# Meeting an acidic patch: antibody swaps on an acyl carrier protein

The target is an acyl carrier protein from Streptomycetaceae, and the site sets a mixed chemical problem. The target's D20, D32, E34 and D36 give it negative charge, while L30, L35, V40, P61 and P62 offer greasy surface close by. S37 sits in the motif where such proteins typically carry their phosphopantetheine arm. A binder has to satisfy the acids without wasting the nonpolar ground.

Target sequence: MTTTRYAHLTHRLVHKFQVDPAVIHPEASLSDLELDSLAVVELTMTLQDDWGISLDNSETPPGTTLSQLLSMAAQAPPLNP

The binder is an antibody Fv with a heavy and a light chain, each numbered sequentially along the sequence shown.

Starting design, heavy and light chains: VH: DVQLQESGPSLVKPSQTLSLTCSVTGDSITRRRWSWIRKFPGNRLEYMGYVSRRGRTYYNPSLKSRISITRDTSKNQYYLDLNSVTTEDTATYYCANLFRGYWGQGTLVTVSA VL: DIVLTQSPATLSVTPGNSVSLSCRASQSVGNNLHWYQQKSHESPRLLIKAASTRASGIPSRFSGSGSGTDFTLSINSVETEDFGMYFCQQEGWTTSTFGGGTKLEIK

A model of the two together, with the target as the first chain:
Amino acid sequence: MTTTRYAHLTHRLVHKFQVDPAVIHPEASLSDLELDSLAVVELTMTLQDDWGISLDNSETPPGTTLSQLLSMAAQAPPLNP
Amino acid sequence: DVQLQESGPSLVKPSQTLSLTCSVTGDSITRRRWSWIRKFPGNRLEYMGYVSRRGRTYYNPSLKSRISITRDTSKNQYYLDLNSVTTEDTATYYCANLFRGYWGQGTLVTVSA
Amino acid sequence: DIVLTQSPATLSVTPGNSVSLSCRASQSVGNNLHWYQQKSHESPRLLIKAASTRASGIPSRFSGSGSGTDFTLSINSVETEDFGMYFCQQEGWTTSTFGGGTKLEIK
Repeated sequence: MTTTRYAHLTHRLVHKFQVDPAVIHPEASLSDLELDSLAVVELTMTLQDDWGISLDNSETPPGTTLSQLLSMAAQAPPLNP
Repeated sequence: DVQLQESGPSLVKPSQTLSLTCSVTGDSITRRRWSWIRKFPGNRLEYMGYVSRRGRTYYNPSLKSRISITRDTSKNQYYLDLNSVTTEDTATYYCANLFRGYWGQGTLVTVSA
Repeated sequence: DIVLTQSPATLSVTPGNSVSLSCRASQSVGNNLHWYQQKSHESPRLLIKAASTRASGIPSRFSGSGSGTDFTLSINSVETEDFGMYFCQQEGWTTSTFGGGTKLEIK
């Protein structure tokens, strides 16, 4: 997990998805943030565009933590190789 | 100090629509996702569906053709409508936020001729 | 659809003894599995969140373990106020499911 990507993710969660910053920490799950099904798809697409990577939505169940999401992103293939 | 309170009729006739209100105090309904759950005789719990923070709705597929969940943000309330009820819909109905553990006290609705 | 199977359906125990309640998921839910207690004429009460995290105000005699498909709620030294129904629950993106419950009763 990179500090730069975590800060980026946090900024998107607060400003685009209106998540309360008080509930954001590396071990928080996507369900802890009270995201719905569509919001998780929108988040994944946002990160794909922002970071130029390909993320698989089928691998982000509600229990996925933010640190796990960043680990997946670090291992993800480039978007449009 | 978030509190949820169900209200509505306790008796509904078959084929009619069961309509319930959940009044929420101590939190804005736009900050959480809010669910309806019911408990049948015999202690079986069934998740019915939820309305998200942005107002999108998601329903249990077994109820999808009959259920509607709506909200009124100015009243801080959300609602359950269950159409075409039968005696098998007799249950105690709860409004809840499951992840935070907020539940109403429950309201028994009996469906009978 | 994820099915949660709880066992046993009924568990009789003498106060002071310890018990374990089982919940099995039909497919992996990671740690996205929660435990509720419901006593007669009361609303369900969240005990354990995310497989192993006790909810606020829950006594330390309650603990949760497991991941994936097999989960356990343990109650060390059962007290008389612990009798009632226990449900596991998983939350999905579009819907959630509850297990069928375990009734904990006095032996």

In this design, heavy arginines R32, R33, R53, R56 and R100 face the acidic stretch, and light W93 covers much of the nonpolar surface. Everything said here about structure or binding comes from computer prediction, not from experiment. Each trial is compared with the reference, meaning the best-scoring design so far.

## 1. Heavy Y50Q + F99D

What happens when two aromatic residues become polar? Heavy Y50, in CDR-H2, packs against the target's D36. Heavy F99, in CDR-H3, packs against D32.

Prediction: the pair scores below the reference, which stays as it is. Neither new side chain is placed with confidence. F99D probably sets an acid near the target's own acids, but the two swaps came together, so the blame can't be divided.

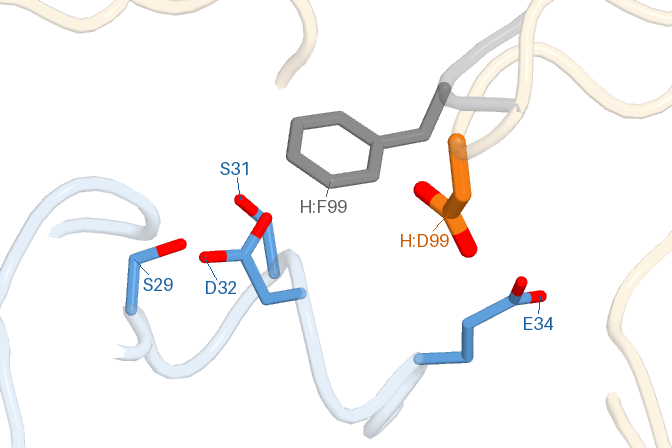
Heavy F99 (gray) and D99 (orange), laid onto the earlier pose, with target S29, S31, D32 and E34 in blue. Here and below, any dashes link polar atoms that lie close in one sampled model; only those that persist from model to model count as bonds in the text.

## 2. Heavy R33T

Can a short, neutral side chain stand in for arginine in CDR-H1? Heavy R33 packs on the target's E34, and its own backbone hydrogen-bonds to the same residue.

Prediction: the swap is inferior by the score, and the reference is kept. The model gives T33 no dependable position. A likely reason is the loss of positive charge beside E34.

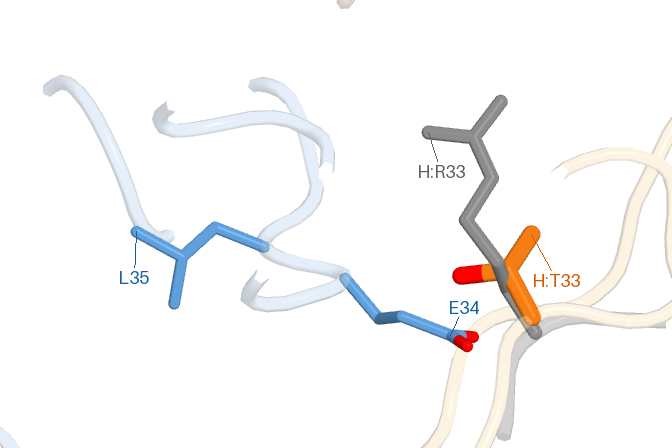
Heavy R33T, laid onto the earlier pose, with target E34 and L35.

## 3. Heavy R53Y

Would an aromatic ring do the work of heavy R53? This CDR-H2 side chain hydrogen-bonds to the backbone of the target's F17, Q18 and E34, and also packs on E34.

Prediction: binding is expected to weaken, so R53 remains in the reference. Y53 has no trustworthy pose. Tyrosine can still hydrogen-bond, but it lacks arginine's positive charge, which probably matters next to E34.

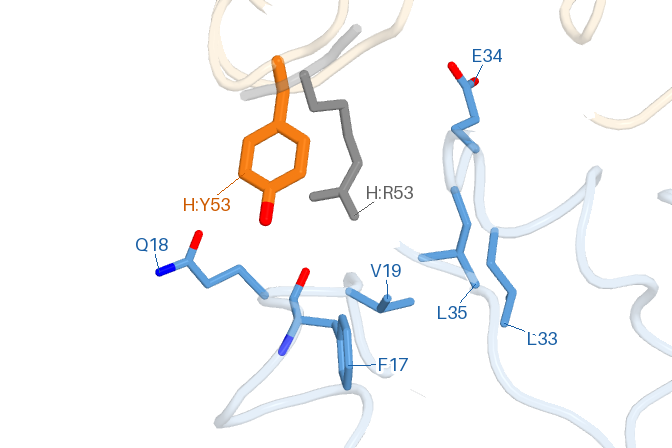
Heavy R53Y, laid onto the earlier pose, with target F17, Q18, V19, L33, E34 and L35.

## 4. Heavy S52V

How much does one hydroxyl count? Heavy S52, in CDR-H2, hydrogen-bonds to the target's D36 and packs against it. Valine is similar in size but nonpolar.

Prediction: the valine version scores below the reference, which is unchanged. V52 can't be located reliably. Its side chain cannot form a hydrogen bond, which plausibly leaves D36 less well satisfied.

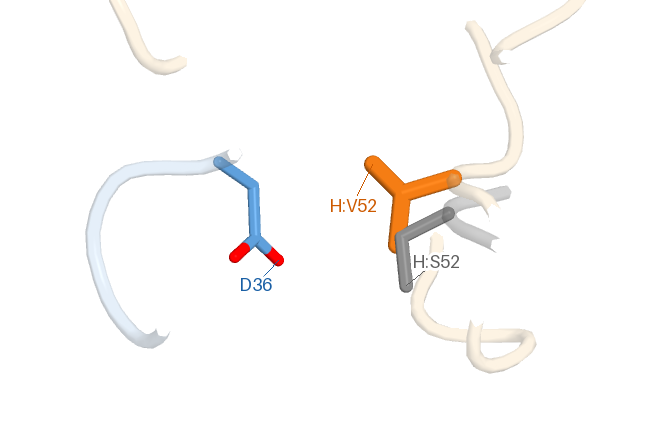
Heavy S52V, with target D36.

## 5. Light G92D

What does an acid do where there was no side chain? Light G92, in CDR-L3, only grazes the target's P62.

Prediction: the swap is inferior by the score and is not carried forward. D92 is left without a confident placement. One reasonable inference is that a charged group gains little beside a nonpolar proline.

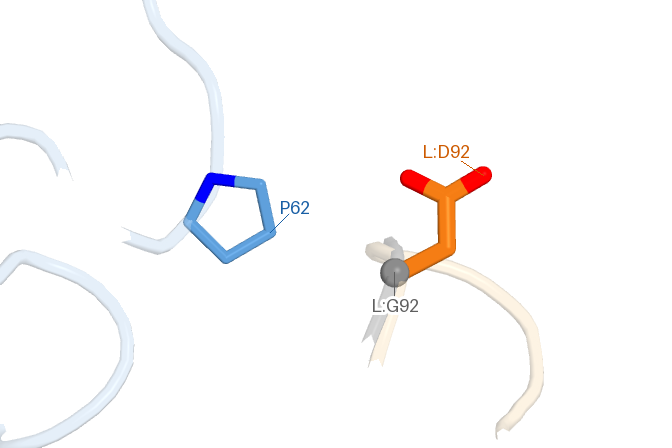
Light G92D, with target P62.

## 6. Heavy R33A + Y58R

What if one arginine leaves and another arrives? Heavy R33 has the E34 contacts described in trial 2. Heavy Y58, in CDR-H2, hydrogen-bonds to the target's D36 and to the backbone of L38, and packs on D36 and S37.

Prediction: the double swap is predicted to weaken binding, and the reference holds. Neither new residue is confidently posed. Alanine removes the charge near E34, a probable cost, but the effect of Y58R can't be separated from it.

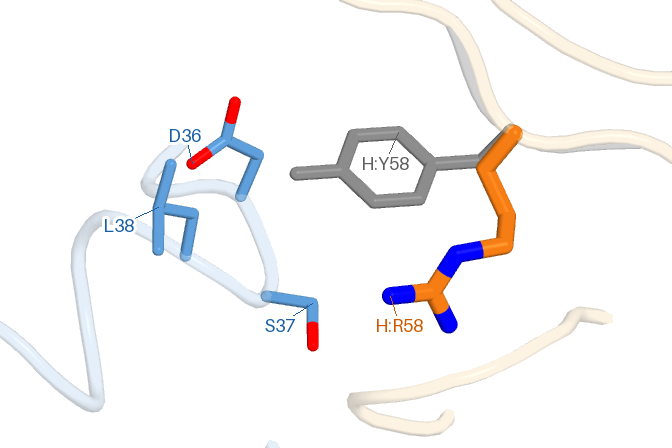
Heavy Y58R, laid onto the earlier pose, with target D36, S37 and L38.

## 7. Heavy R53S

Is a small polar residue enough at heavy 53? The arginine there still reaches the backbone of the target's F17, Q18 and E34, and packs on E34.

Prediction: serine scores below the reference, so the arginine stays. The model is unsure where S53 sits. Serine is both shorter and neutral, and likely cannot replace arginine's reach or charge.

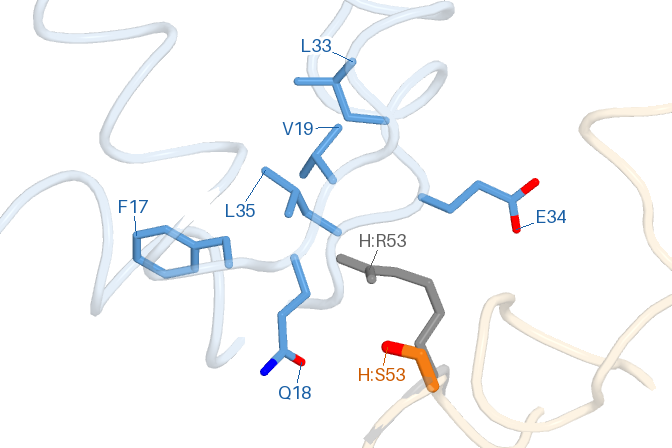
Heavy R53S, laid onto the earlier pose, with target F17, Q18, V19, L33, E34 and L35.

## 8. Heavy F99P

What does a compact, rigid residue do at the tip of CDR-H3? Heavy F99 packs on the target's D32.

Prediction: the swap is superior by a wide margin and becomes the new reference. P99 now packs on E34 rather than D32. Proline's smaller size may suit this spot better than a bulky ring, but that one change of contact doesn't explain so large a gain.

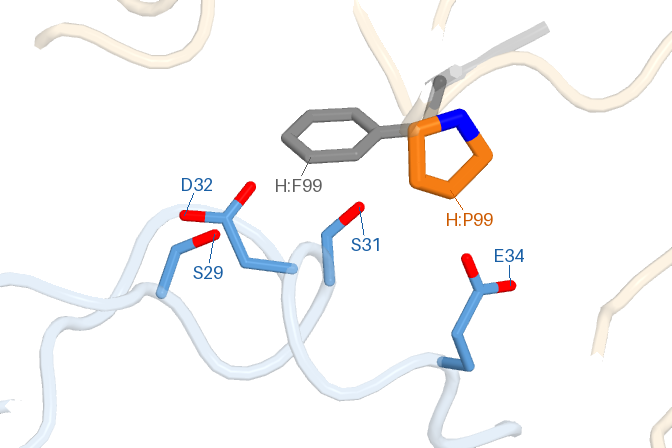
Heavy F99P, with target S29, S31, D32 and E34.

## 9. Heavy Y58G

What is left if heavy Y58 loses its side chain? In the reference it hydrogen-bonds to the target's D36 and to the backbone of L38, and packs on D36 and S37.

Prediction: glycine scores far below the reference, which keeps Y58. G58 has no confident pose. With no side chain, glycine cannot supply tyrosine's hydrogen bonds or its packing, the likely source of the loss.

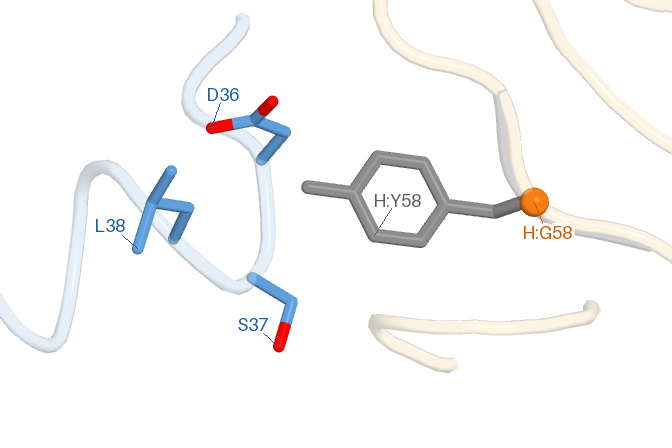
Heavy Y58G, laid onto the earlier pose, with target D36, S37 and L38.

## 10. Light E91T

Does light 91 need its acid? E91, in CDR-L3, hydrogen-bonds to the target's S31 and packs on P62.

Prediction: binding is predicted to weaken greatly, and E91 stays in the reference. T91 isn't placed with any certainty. Threonine can hydrogen-bond too, but it is shorter, so it may not reach S31 as well.

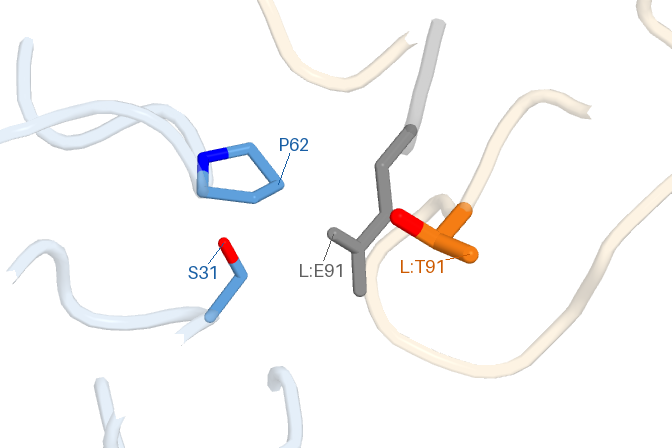
Light E91T, with target S31 and P62.

## 11. Heavy R54E

What follows from reversing a charge at the edge of the site? Heavy R54, in CDR-H2, forms a salt bridge with the target's E42 and hydrogen-bonds to the backbone of K16.

Prediction: the glutamate version scores above the reference and replaces it. This is surprising, because the listed contacts are lost and E54 lies near D36, another negative charge. The contacts don't explain the gain.

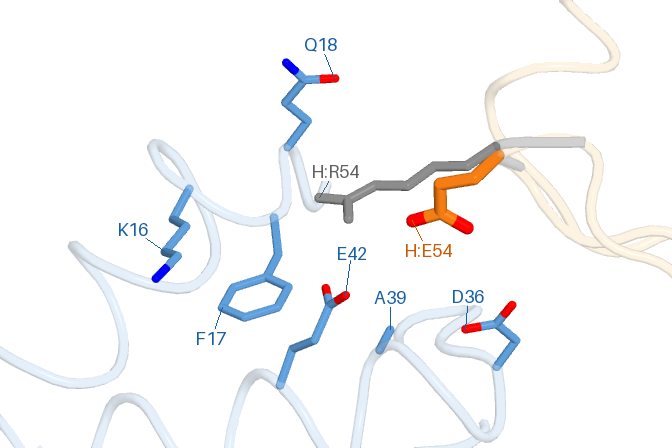
Heavy R54E, with target K16, F17, Q18, D36, A39 and E42.

## 12. Heavy R33M + light N32L

Can longer greasy side chains serve on both chains? Heavy R33 packs on the target's E34, bonds to it through its own backbone, and reaches the backbone of L35 with its side chain. Light N32, in CDR-L1, lightly touches P62 and G63.

Prediction: the pair is inferior by the score, and the reference stands. M33 keeps its E34 contacts but loses the L35 bond, while L32 packs on P62 and G63. Packing by heavy Y50 on D36, heavy Y58 on S37 and light E91 on P62 also disappears. Losing arginine's charge is a likely cost, though the swaps aren't separated.

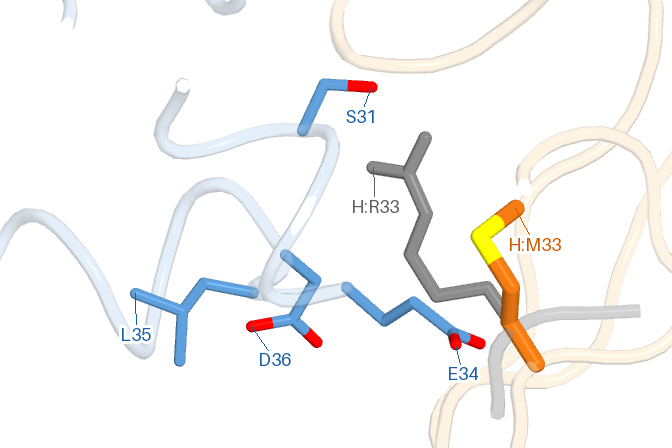
Heavy R33M, with target S31, E34, L35 and D36.

## 13. Heavy S52H

Would a larger polar residue improve on heavy S52? The serine hydrogen-bonds to the target's D36 and packs on it.

Prediction: histidine scores far below the reference, so serine remains. H52 still packs on D36, but its hydrogen bond now goes to the backbone of E34. Heavy R32 gains a salt bridge with D20, while Y50 loses its packing on D36 and Y58 its packing on S37; E54 is no longer close to D36. Histidine's extra bulk probably disturbs its neighbors.

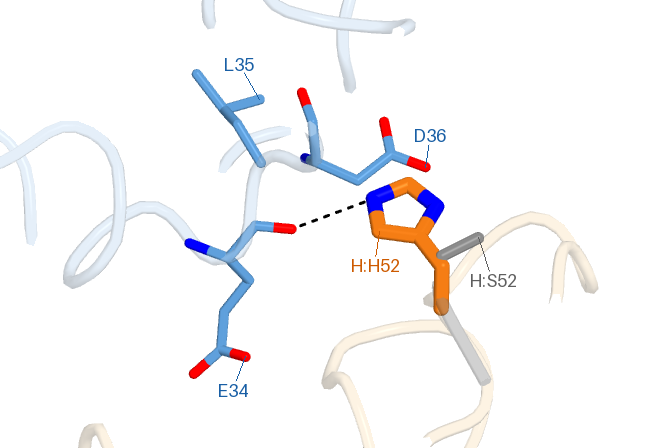
Heavy S52H, with target E34, L35 and D36.

## 14. Heavy R100Y + light N32F

What happens when both chains gain an aromatic ring? Heavy R100, in CDR-H3, hydrogen-bonds to the backbone of the target's D32 and forms a salt bridge with E34. Light N32 touches P62 and G63 only lightly.

Prediction: the pair is expected to strengthen binding and becomes the new reference. Y100 keeps the D32 bond and packs on D32 and E34, while F32 packs on S31, P62 and G63. Heavy Y58 loses its packing on S37. Added aromatic surface may help, but the pair doesn't show which swap matters more.

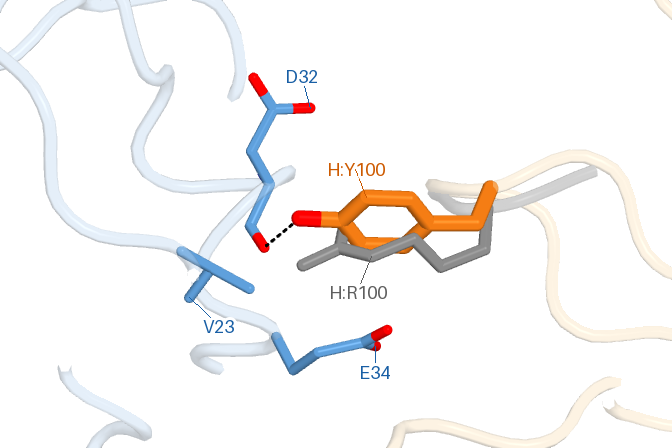
Heavy R100Y, with target V23, D32 and E34.

## 15. Heavy R33I + light G92A

How do two modest nonpolar side chains fare? Heavy R33 has the same E34 and L35 contacts as in trial 12, and light G92 barely meets the target's P62.

Prediction: the double swap is far inferior by the score, and the reference is retained. Neither I33 nor A92 has a reliable pose. Isoleucine lacks arginine's charge, a probable part of the loss, but the share due to A92 is unknown.

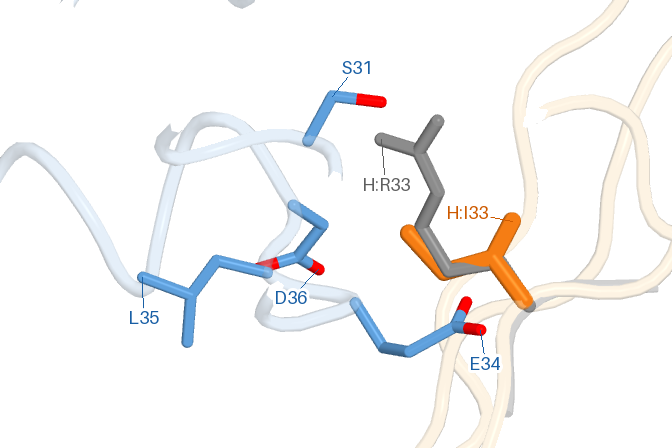
Heavy R33I, laid onto the earlier pose, with target S31, E34, L35 and D36.

## 16. Light F32D

What if the ring at light 32 gives way to an acid? F32 packs on the target's S31, P62 and G63.

Prediction: aspartate scores far below the reference, so phenylalanine stays. D32 of the light chain has no confident position. A small charged group is likely a poor replacement for an aromatic ring beside proline.

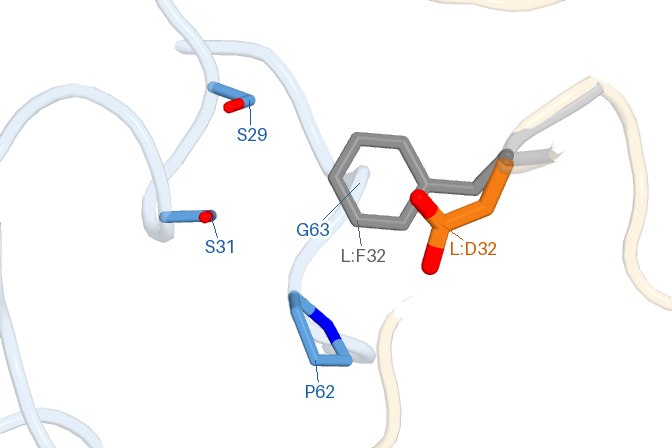
Light F32D, laid onto the earlier pose, with target S29, S31, P62 and G63.

## The overall best

The best design is the reference set in trial 14. It carries heavy F99P, R54E and R100Y with light N32F, and scores far above the starting design.

Final design, heavy and light chains: VH: DVQLQESGPSLVKPSQTLSLTCSVTGDSITRRRWSWIRKFPGNRLEYMGYVSREGRTYYNPSLKSRISITRDTSKNQYYLDLNSVTTEDTATYYCANLPYGYWGQGTLVTVSA VL: DIVLTQSPATLSVTPGNSVSLSCRASQSVGNFLHWYQQKSHESPRLLIKAASTRASGIPSRFSGSGSGTDFTLSINSVETEDFGMYFCQQEGWTTSTFGGGTKLEIK

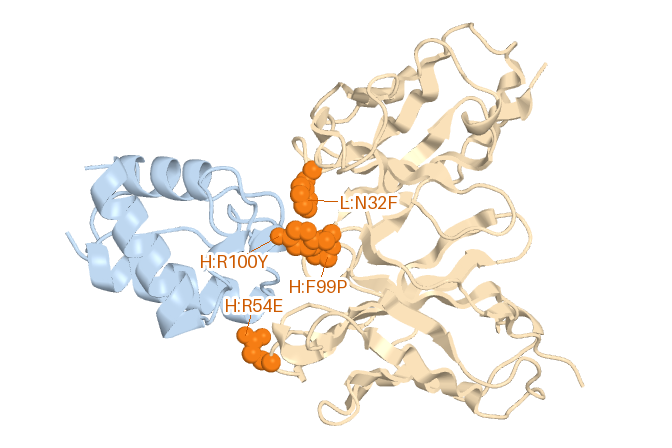
The whole final complex, with the target pale blue, the binder pale orange and the side chains that differ from the start as orange spheres.

## What this target wants from a binder

The predictions favor positive charge facing E34. Every swap tried at heavy R33 and R53 scores worse, although some at R33 came with a partner. Heavy R32 and R56, which pair with E34 and D36, were never varied, so their importance is only inferred from their contacts.

Around D36, the predictions favor a small hydroxyl at heavy 52 and tyrosine at heavy 58. Valine and histidine both fall short at 52. Losing the side chain at 58 is very costly, while arginine there was tried only alongside R33A.

In CDR-H3, compact proline at heavy 99 is strongly favored over phenylalanine. Tyrosine at heavy 100 scores well, but only as part of a pair.

On the light chain, the predictions favor glutamate at 91 over threonine, and an aromatic ring at 32 over aspartate, near P62 and G63. Light W93 spans the nonpolar surface and was left untouched. Glycine at 92 looks preferable to aspartate; alanine remains unresolved.

The main things to avoid are neutral replacements for the arginines facing E34, and an acid at light 32 or 92. Acids aren't ruled out everywhere, though: heavy R54E scores better for reasons the contacts don't reveal.